The target is the ribosomal silencing factor RsfS.

Target sequence: MTVPQTTLDALTTAAAAAADKLGTHIVAFDVAERLGLTDAFLIASGASERQVNAIVDGVEEALLKDEQLKPLRREGRSDGHWVLLDYGHFVVHVQHREDREFYALDRLWKDTPAIDLGLPEESTRPDAAAQDDGASASHAS

Starting minibinder sequence: PMTPEERRRRVAKEAIEILREYIKSGAPKEEMKEFLRELIEMVEENGGEPRLIRFFRVLLRKLQ

Computed backbone of the complex, before any changes:
């Protein structure tokens, strides 16, 4: 893993805050080594515009309180669909679940190492629009 | 029929696929800045989603 410990500490704080706000599909990607981007991207999903905004608020609060970090820039802050918080060495994405699924943004990072932040599987697994219906898209039966 | 918003999101999804193929190709990261500028312009000219353009601008800013 090439991500600095200070970045890992901040990502862990942010991910826990997102999970506390019931964010889902919380994942982080090491984008520095392979792609030459910032150190990491953290991505979380909310089920509604209100929840997306609550996740953003929770992440900002936790990072300020526990890591003394403020975002350098915010993009789409009150949008409720795609909010980007630029912390310099990492970027937090909070995306509405429908947009996460439709755009499949995670595919950009498919071959990029994921960062294990110690979250339970319930917080990190992909959202499924019909998962509890039991339908397997590959079987349809 | 597709609303203007749905069309913008579809163009954005296509742009994400284009970027993904570029990354998958293993092209040098030094060329990625110019590629992103051209991709942003293409998306803007085709009614692209403002949210995606914000995302691409963040990527562009973060390239070293």
């Amino acid at each position: 893993m090439t991500v600095p410990q200070t970045t890992l500490d901040a990502l862990t704080t942010a991910a826990a805050a997102a999970a506390d706000k019931l964010g889902t599909h919380i994942v982080a990607f090491d984008v520095a080594e392979r792609l030459g981007l910032t150190d990491a991207f953290l991505i979380a999903s909310g089920a509604s515009e209100r929840q997306v905004n609550a996740i953003v608020d929770g992440v900002e609060e936790a990072l300020l309180k526990d890591e003394q970090l403020k975002p350098l820039r915010r993009e789409g802050r009150s949008d409720g669909h795609w909010v980007l918080l630029d912390y310099g060495h990492f970027v937090v994405h909070v995306q509405h679940r429908e947009d996460r699924e439709f755009y499949a943004l995670d595919r950009l990072w498919k071959d990029t190492p994921a960062i294990d932040l110690g979250l339970p599987e319930e917080s990190t697994r992909p959202d499924a629009a019909a998962q509890d219906d039991g339908a397997s898209a590959s079987h349809a039966s | 029929p597709m609303t203007p918003e749905e069309r913008r999101r579809r163009v954005a999804k296509e742009a994400i696929e284009i970027l993904r193929e570029y990354i998958k190709s293993g092209a040098p990261k030094e060329e990625m800045k110019e590629f992103l500028r051209e991709l942003i312009e293409m998306v803007e000219e085709n009614g692209g989603e403002p949210r995606l353009i914000r995302f691409f601008r963040v990527l562009l800013r973060k390239l070293q």

Every structure here was predicted, and every statement about binding was inferred from those models rather than measured.

## Candidate 1

Arg9→Lys/Lys13→Asn/Arg51→Lys was predicted to impair binding relative to the starting design, which remained the baseline. In binder helix 1, position 9 lost its salt bridge to target Asp99, and position 13 traded packing against target Phe102 for a hydrogen bond to Arg107. In helix 3, Lys51 paired with target Asp99 instead of Asp79. Any of these shifts could have contributed.

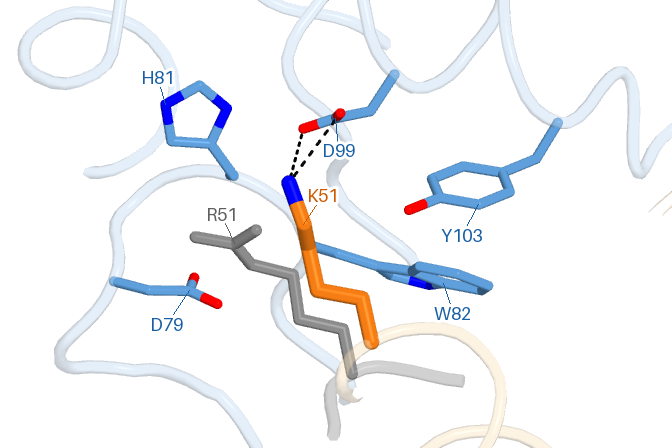
Arg51→Lys, with the old side chain gray, the new one orange, and target Asp79, Trp82 and Asp99 among the blue residues. In every panel, a dashed line is a polar contact in that particular model; the text counts only contacts that most of the models share.

## Candidate 2

With Val58→Leu, computed binding went up. The helix 3 valine had only grazed the target's strands, whereas leucine rested against target Phe41, Asp86 and Val91. The longer side chain probably filled a largely nonpolar space that valine could not reach. This became the baseline.

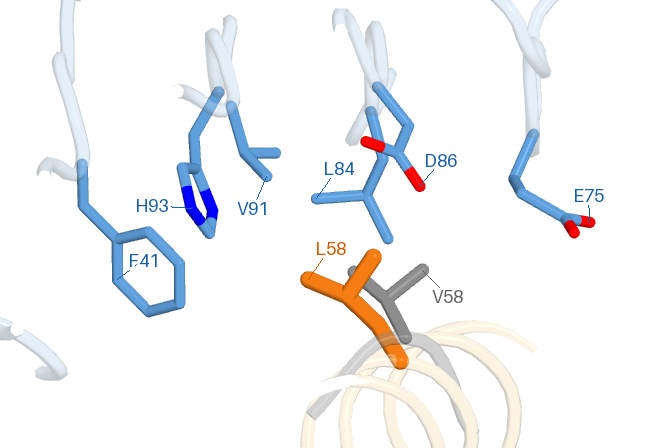
Val58→Leu beside target Phe41, Leu84, Asp86 and Val91.

## Candidate 3

Leu59→Ser/Lys62→Leu/Leu63→His was predicted to be severely damaging and was dropped. At the end of helix 3, Leu59 had touched target Leu35, Phe41 and Trp109, Lys62 had formed a salt bridge with target Asp86, and Leu63 had leaned on target Leu35. None of the replacements held a steady contact, suggesting that this end had lost its hydrophobic and polar anchors together.

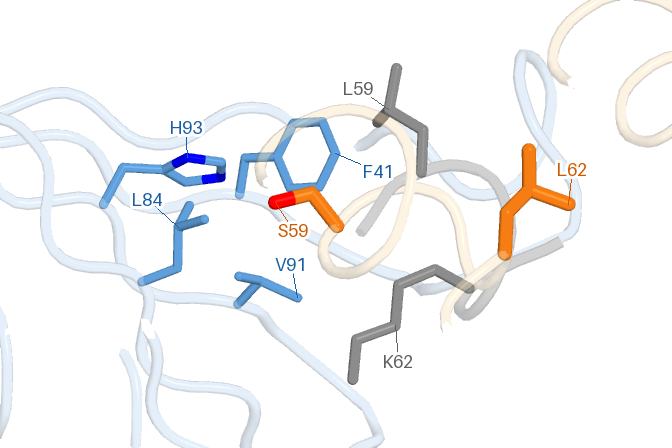
Lys62→Leu and Leu59→Ser with target Phe41, Leu84 and Val91, the old binder overlaid on the new pose.

## Candidate 4

Phe55→His lowered computed binding, so the baseline stood. From helix 3, phenylalanine had contacted target Trp82, His93, Leu105 and Leu108, of which histidine kept only Trp82 and Leu105. A smaller, more polar ring seemed a poorer match for this mostly hydrophobic pocket.

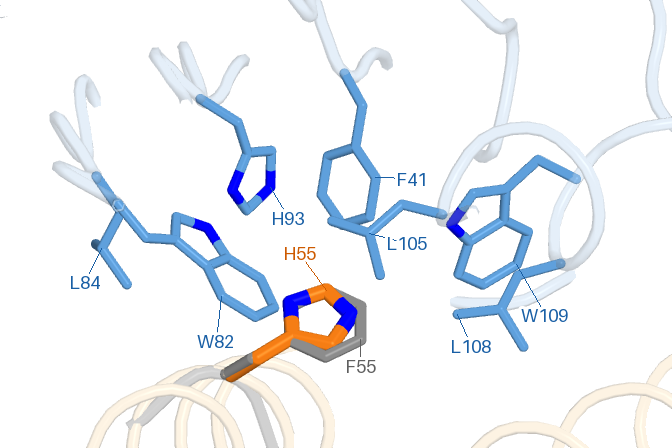
Phe55→His among target Trp82, His93, Leu105 and Leu108.

## Candidate 5

Leu19→Ile/Arg51→Lys/Lys62→Ala was predicted to be tolerated, with essentially no change, and was not kept. Ile19 in helix 1 scarcely reached target Leu108, and Lys51 again switched from target Asp79 to Asp99. Ala62 lost the salt bridge to target Asp86 but retained the backbone hydrogen bond to Leu37, so that bridge appeared dispensable here.

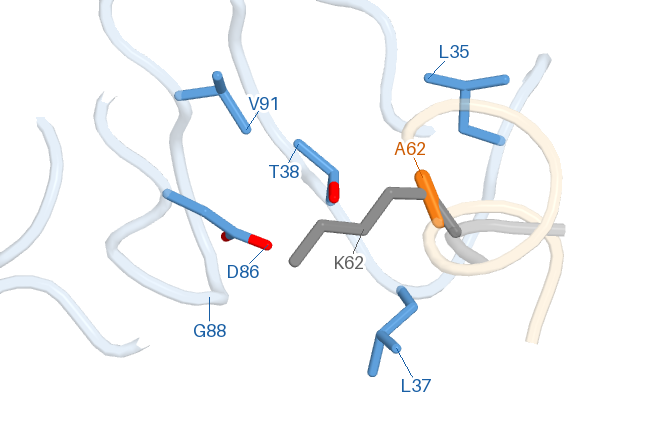
Lys62→Ala near target Leu35, Leu37, Thr38 and Asp86.

## Candidate 6

Computed binding fell sharply with Leu52→Phe/Phe55→Ile/Arg61→Glu, all in helix 3, and the baseline stayed. Phe52 added contact with target Tyr103, and Glu61 paired with target Arg73, though the bridge to Glu75 disappeared. Ile55 held only target Trp82. Losing the aromatic ring plausibly outweighed the gains, but that edit was not tested alone.

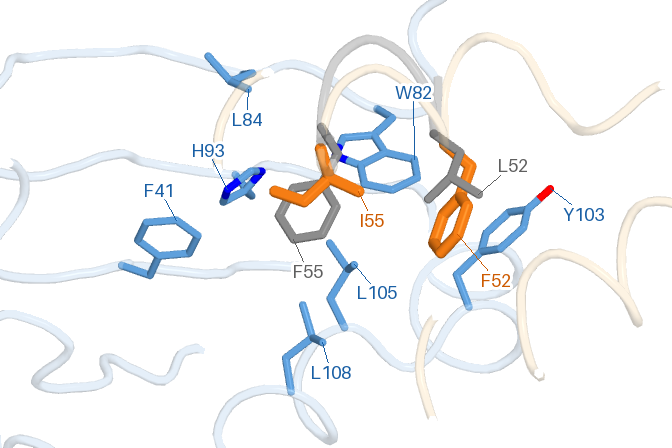
Phe55→Ile and Leu52→Phe with target Trp82, His93, Tyr103 and Leu105.

## Candidate 7

Ala12→Val/Glu49→Asp/Phe55→Tyr was predicted to improve binding. Val12 in helix 1 settled against target Phe102 and Tyr103. Asp49, in the loop before helix 3, hydrogen-bonded to that same tyrosine, which glutamate had hardly reached. Tyr55 preserved the old ring's contacts while adding target Phe41 and a hydrogen bond to Trp109. Each edit could have helped, and all were carried forward.

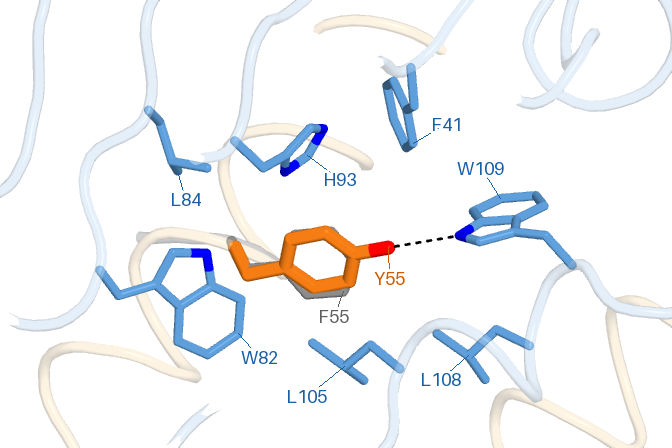
Phe55→Tyr surrounded by target Phe41, Trp82, His93, Leu105 and Trp109.

## Candidate 8

Val12→Ala/Arg51→Asp/Leu59→Phe sent computed binding far down and was discarded. Reversing the charge at binder position 51 replaced salt bridges to target Asp79 and Asp99 with one to Arg77. Ala12 also lost target Phe102, and Phe59 lost target Phe41. An acid probably suited that acidic neighborhood poorly, although the packing losses may have mattered too.

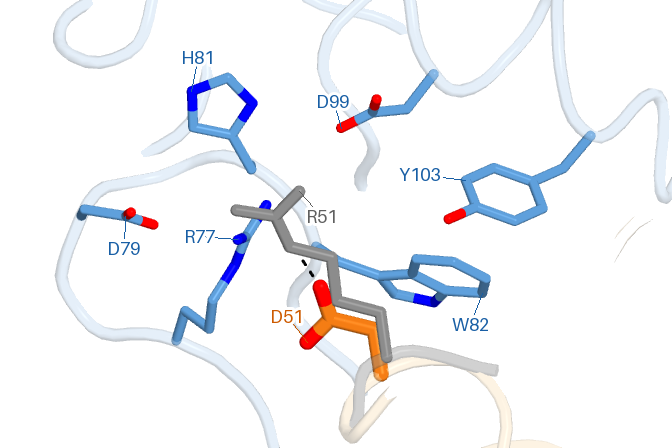
Arg51→Asp near target Arg77, Asp79, Trp82 and Asp99.

## Candidate 9

On its own, Lys13→Glu was predicted to be damaging, so lysine stayed. It had lain against target Phe102, whereas glutamate made no lasting contact, and nearby binder Ile16 lost target Tyr103 and Leu105. Lysine's long hydrocarbon stem likely offered the aromatic ring a better surface.

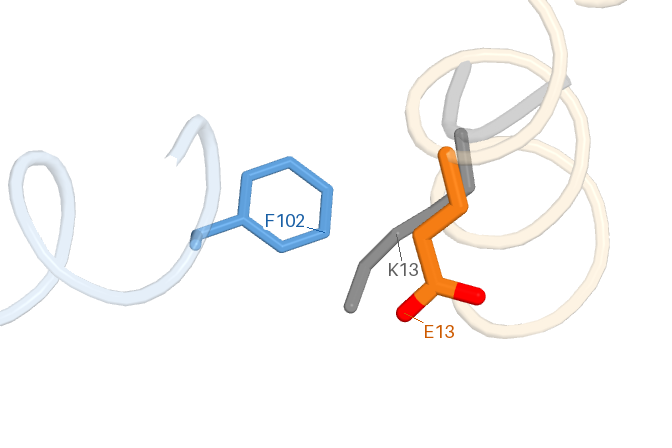
Lys13→Glu beside target Phe102.

## Candidate 10

Lys13→Glu/Asp49→Glu/Arg51→Glu was predicted to impair binding greatly, leaving the baseline in place. Glu13 found a salt bridge to target Arg107, and Glu49 kept the hydrogen bond to target Tyr103 but not the packing. Glu51 lost arginine's salt bridges and put a negative charge beside target Asp79. That repulsion may have added substantially to the cost of replacing Lys13.

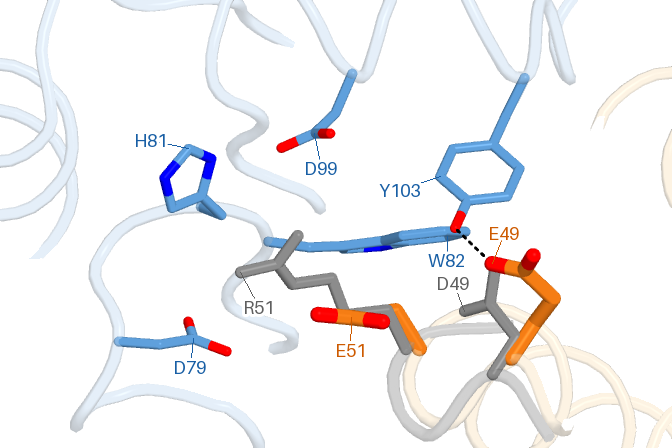
Arg51→Glu and Asp49→Glu with target Asp79, Asp99 and Tyr103.

## Candidate 11

Val11→Ala/Arg20→Glu/Pro28→Ser was predicted to be advantageous and became the baseline. Binder positions 11, in helix 1, and 28, in a loop, had no stable target contact before or after. Glu20 in helix 1 still lay against target Arg107 and Leu108, and now formed a salt bridge with that arginine. Charge complementarity was the most visible explanation, though the other edits may have acted indirectly.

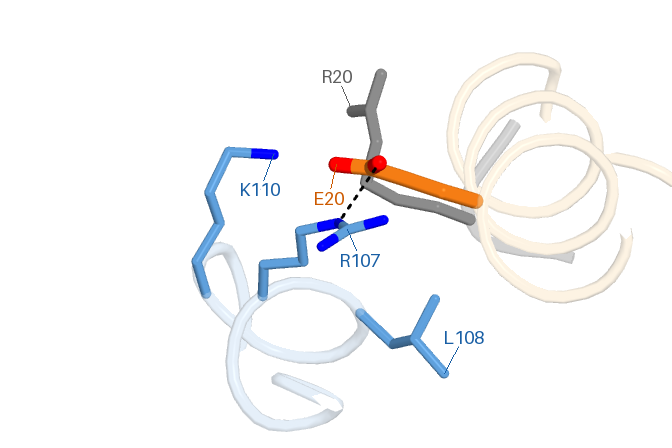
Arg20→Glu next to target Arg107, Leu108 and Lys110.

## Candidate 12

Computed binding was about unchanged by Val12→Ala/Met42→Phe/Glu45→Asp, which was not adopted. Ala12 only brushed target Phe102 and Tyr103, while the helix 2 positions, 42 and 45, remained without steady target contacts. Unless those edits compensated, valine's packing apparently contributed little.

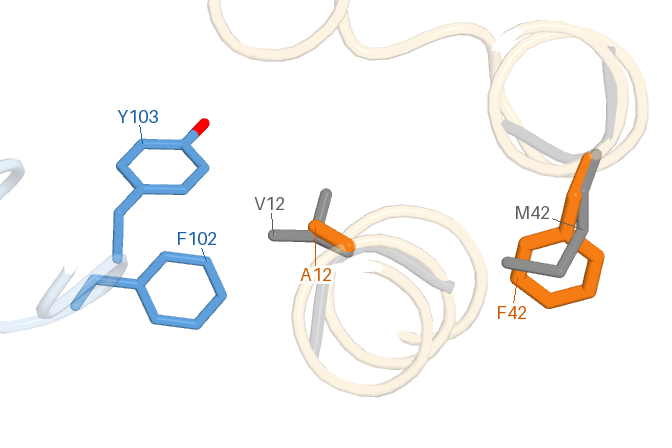
Val12→Ala and Met42→Phe, shown with target Phe102 and Tyr103.

## Candidate 13

With Lys24→Glu/Tyr55→Ser/Gln64→Tyr, computed binding went down and the baseline held. Glu24 in helix 1 paired with target Lys110 but also approached Asp111, and the terminal Tyr64 lost glutamine's contact with target Leu37. Ser55 kept target Trp82 while giving up His93, Leu105 and the Trp109 hydrogen bond. A hydroxyl without the ring probably left the pocket underfilled.

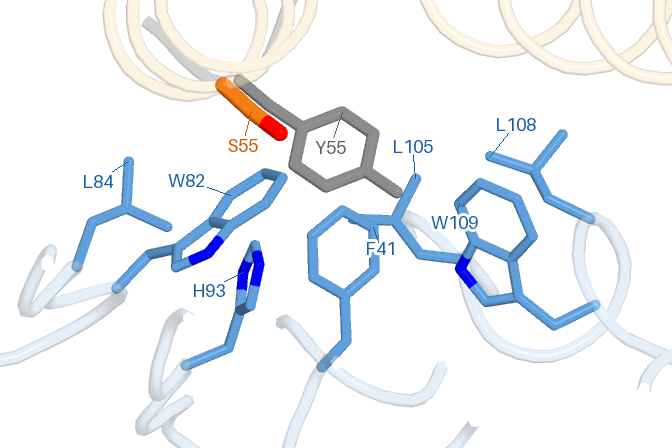
Tyr55→Ser among target Trp82, His93, Leu105 and Trp109.

## Candidate 14

Glu17→Met/Tyr55→Leu/Leu58→Pro was predicted to be highly damaging and was set aside. Position 17 in helix 1 remained marginal to the interface. Leu55 reached only target Trp82, and Pro58 lost leucine's contacts with target Phe41, Leu84 and Val91. Besides the missing packing, proline may have strained helix 3, since it cannot donate a backbone hydrogen bond.

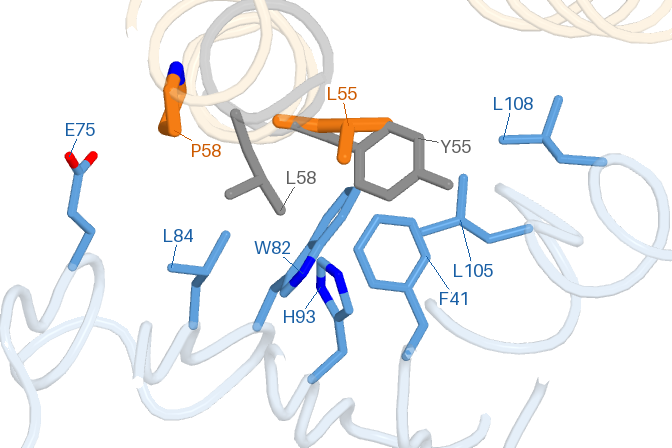
Tyr55→Leu and Leu58→Pro with target Phe41, Trp82, Leu84 and His93.

## Candidate 15

Ile16→Phe in helix 1 was predicted to impair binding, so isoleucine was retained. Phenylalanine kept target Tyr103 and Leu105 and added Leu108, while binder Leu59 lost target Trp109. The contacts did not clearly explain this result, though the bulkier ring may have shifted the fit.

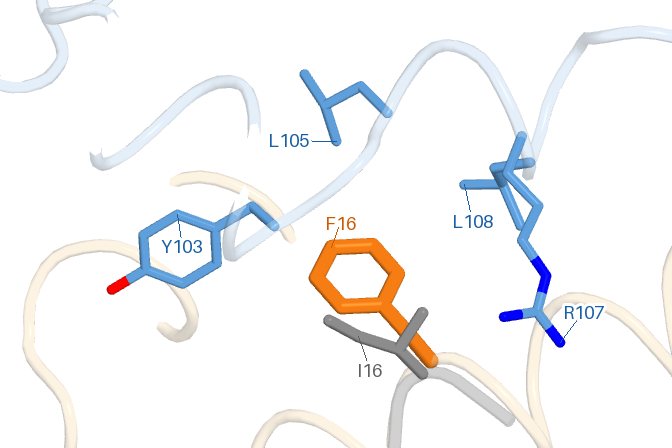
Ile16→Phe beside target Tyr103, Leu105 and Leu108.

## Candidate 16

Asp49→Ala reduced computed binding and was not carried forward. The loop residue lost both its hydrogen bond and its packing with target Tyr103, and binder Leu58 slipped off target Phe41. This single edit suggested that the small polar contact made a real contribution in the model.

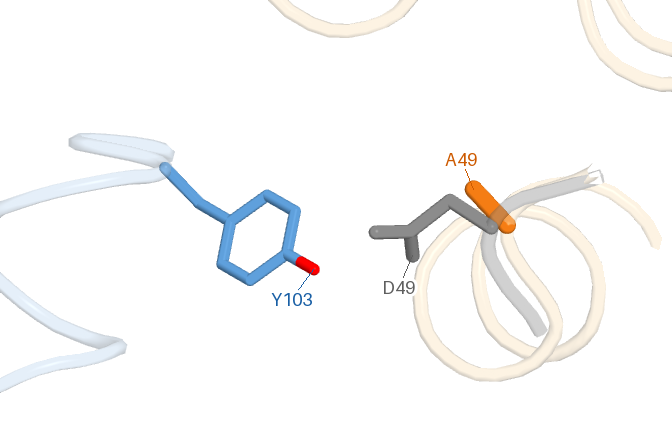
Asp49→Ala next to target Tyr103.

## Candidate 17

Val12→Glu/Leu59→Phe/Lys62→Ser brought a large drop in computed binding, and the baseline remained. Glu12 lost target Phe102, and Phe59 again lost target Phe41. Ser62 hydrogen-bonded to target Thr38 but gave up Asp86 and Gly88. Since alanine had been tolerated at binder positions 12 and 62, the new charge at 12 or the ring at 59 seemed the likelier cause.

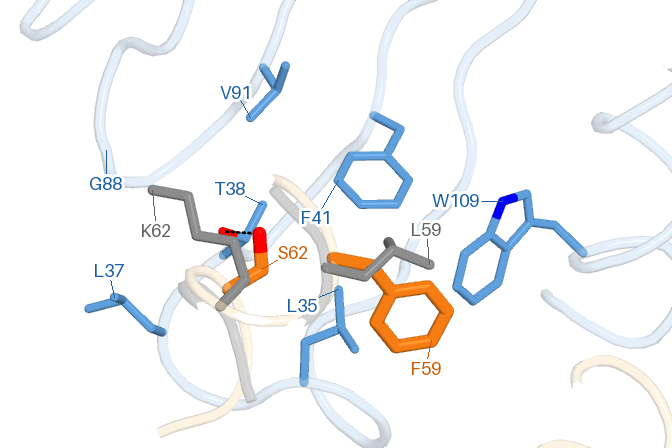
Lys62→Ser and Leu59→Phe with target Leu35, Thr38, Phe41 and Trp109.

## Candidate 18

Glu17→Asp/Arg51→Trp/Arg54→Lys was predicted to be damaging and was rejected. Asp17 gained a salt bridge to target Arg107, but Lys54 in helix 3 only skimmed target Glu75 and Gly76, where arginine had rested. Trp51 lay against target Asp79, His81, Trp82 and Tyr103 without forming salt bridges. Its extra surface may not have made up for the missing charge.

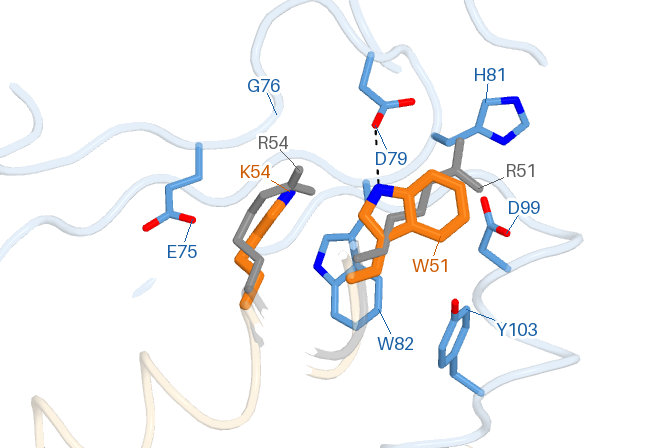
Arg51→Trp and Arg54→Lys near target Glu75, Asp79, Trp82 and Asp99.

## What the predictions favor

The best design was candidate 11, with computed binding far above that of the start. It carried Val11→Ala/Ala12→Val/Arg20→Glu/Pro28→Ser/Glu49→Asp/Phe55→Tyr/Val58→Leu.

Final sequence: PMTPEERRRRAVKEAIEILEEYIKSGASKEEMKEFLRELIEMVEENGGDPRLIRYFRLLLRKLQ

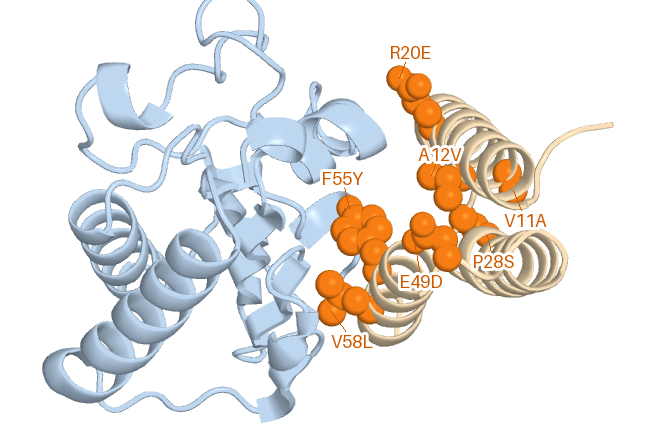
The final complex, with the target pale blue, the binder pale orange and side chains that differ from the start as orange spheres.

Against RsfS, the predictions favored a hydrophobic center on binder helix 3. That meant a large aromatic at 55, with tyrosine able to hydrogen-bond to target Trp109, and leucines at 58 and 59 against target Phe41 and its neighbors. Beside this center, they favored a positive residue at 51 facing target Asp79 and Asp99, and aspartate at 49 for target Tyr103.

On binder helix 1, the preferred residues were lysine at 13 against target Phe102 and isoleucine at 16 against target Tyr103 and Leu105. Glutamate at 20 probably helped opposite target Arg107. Binder positions 12 and 62 appeared more forgiving, at least of alanine.

The predictions argued against smaller or nonaromatic residues at binder position 55, glutamate at 13, phenylalanine at 16 and alanine at 49. On the less direct evidence of combined edits, they also disfavored acids at 51, proline at 58, and serine or phenylalanine at 59.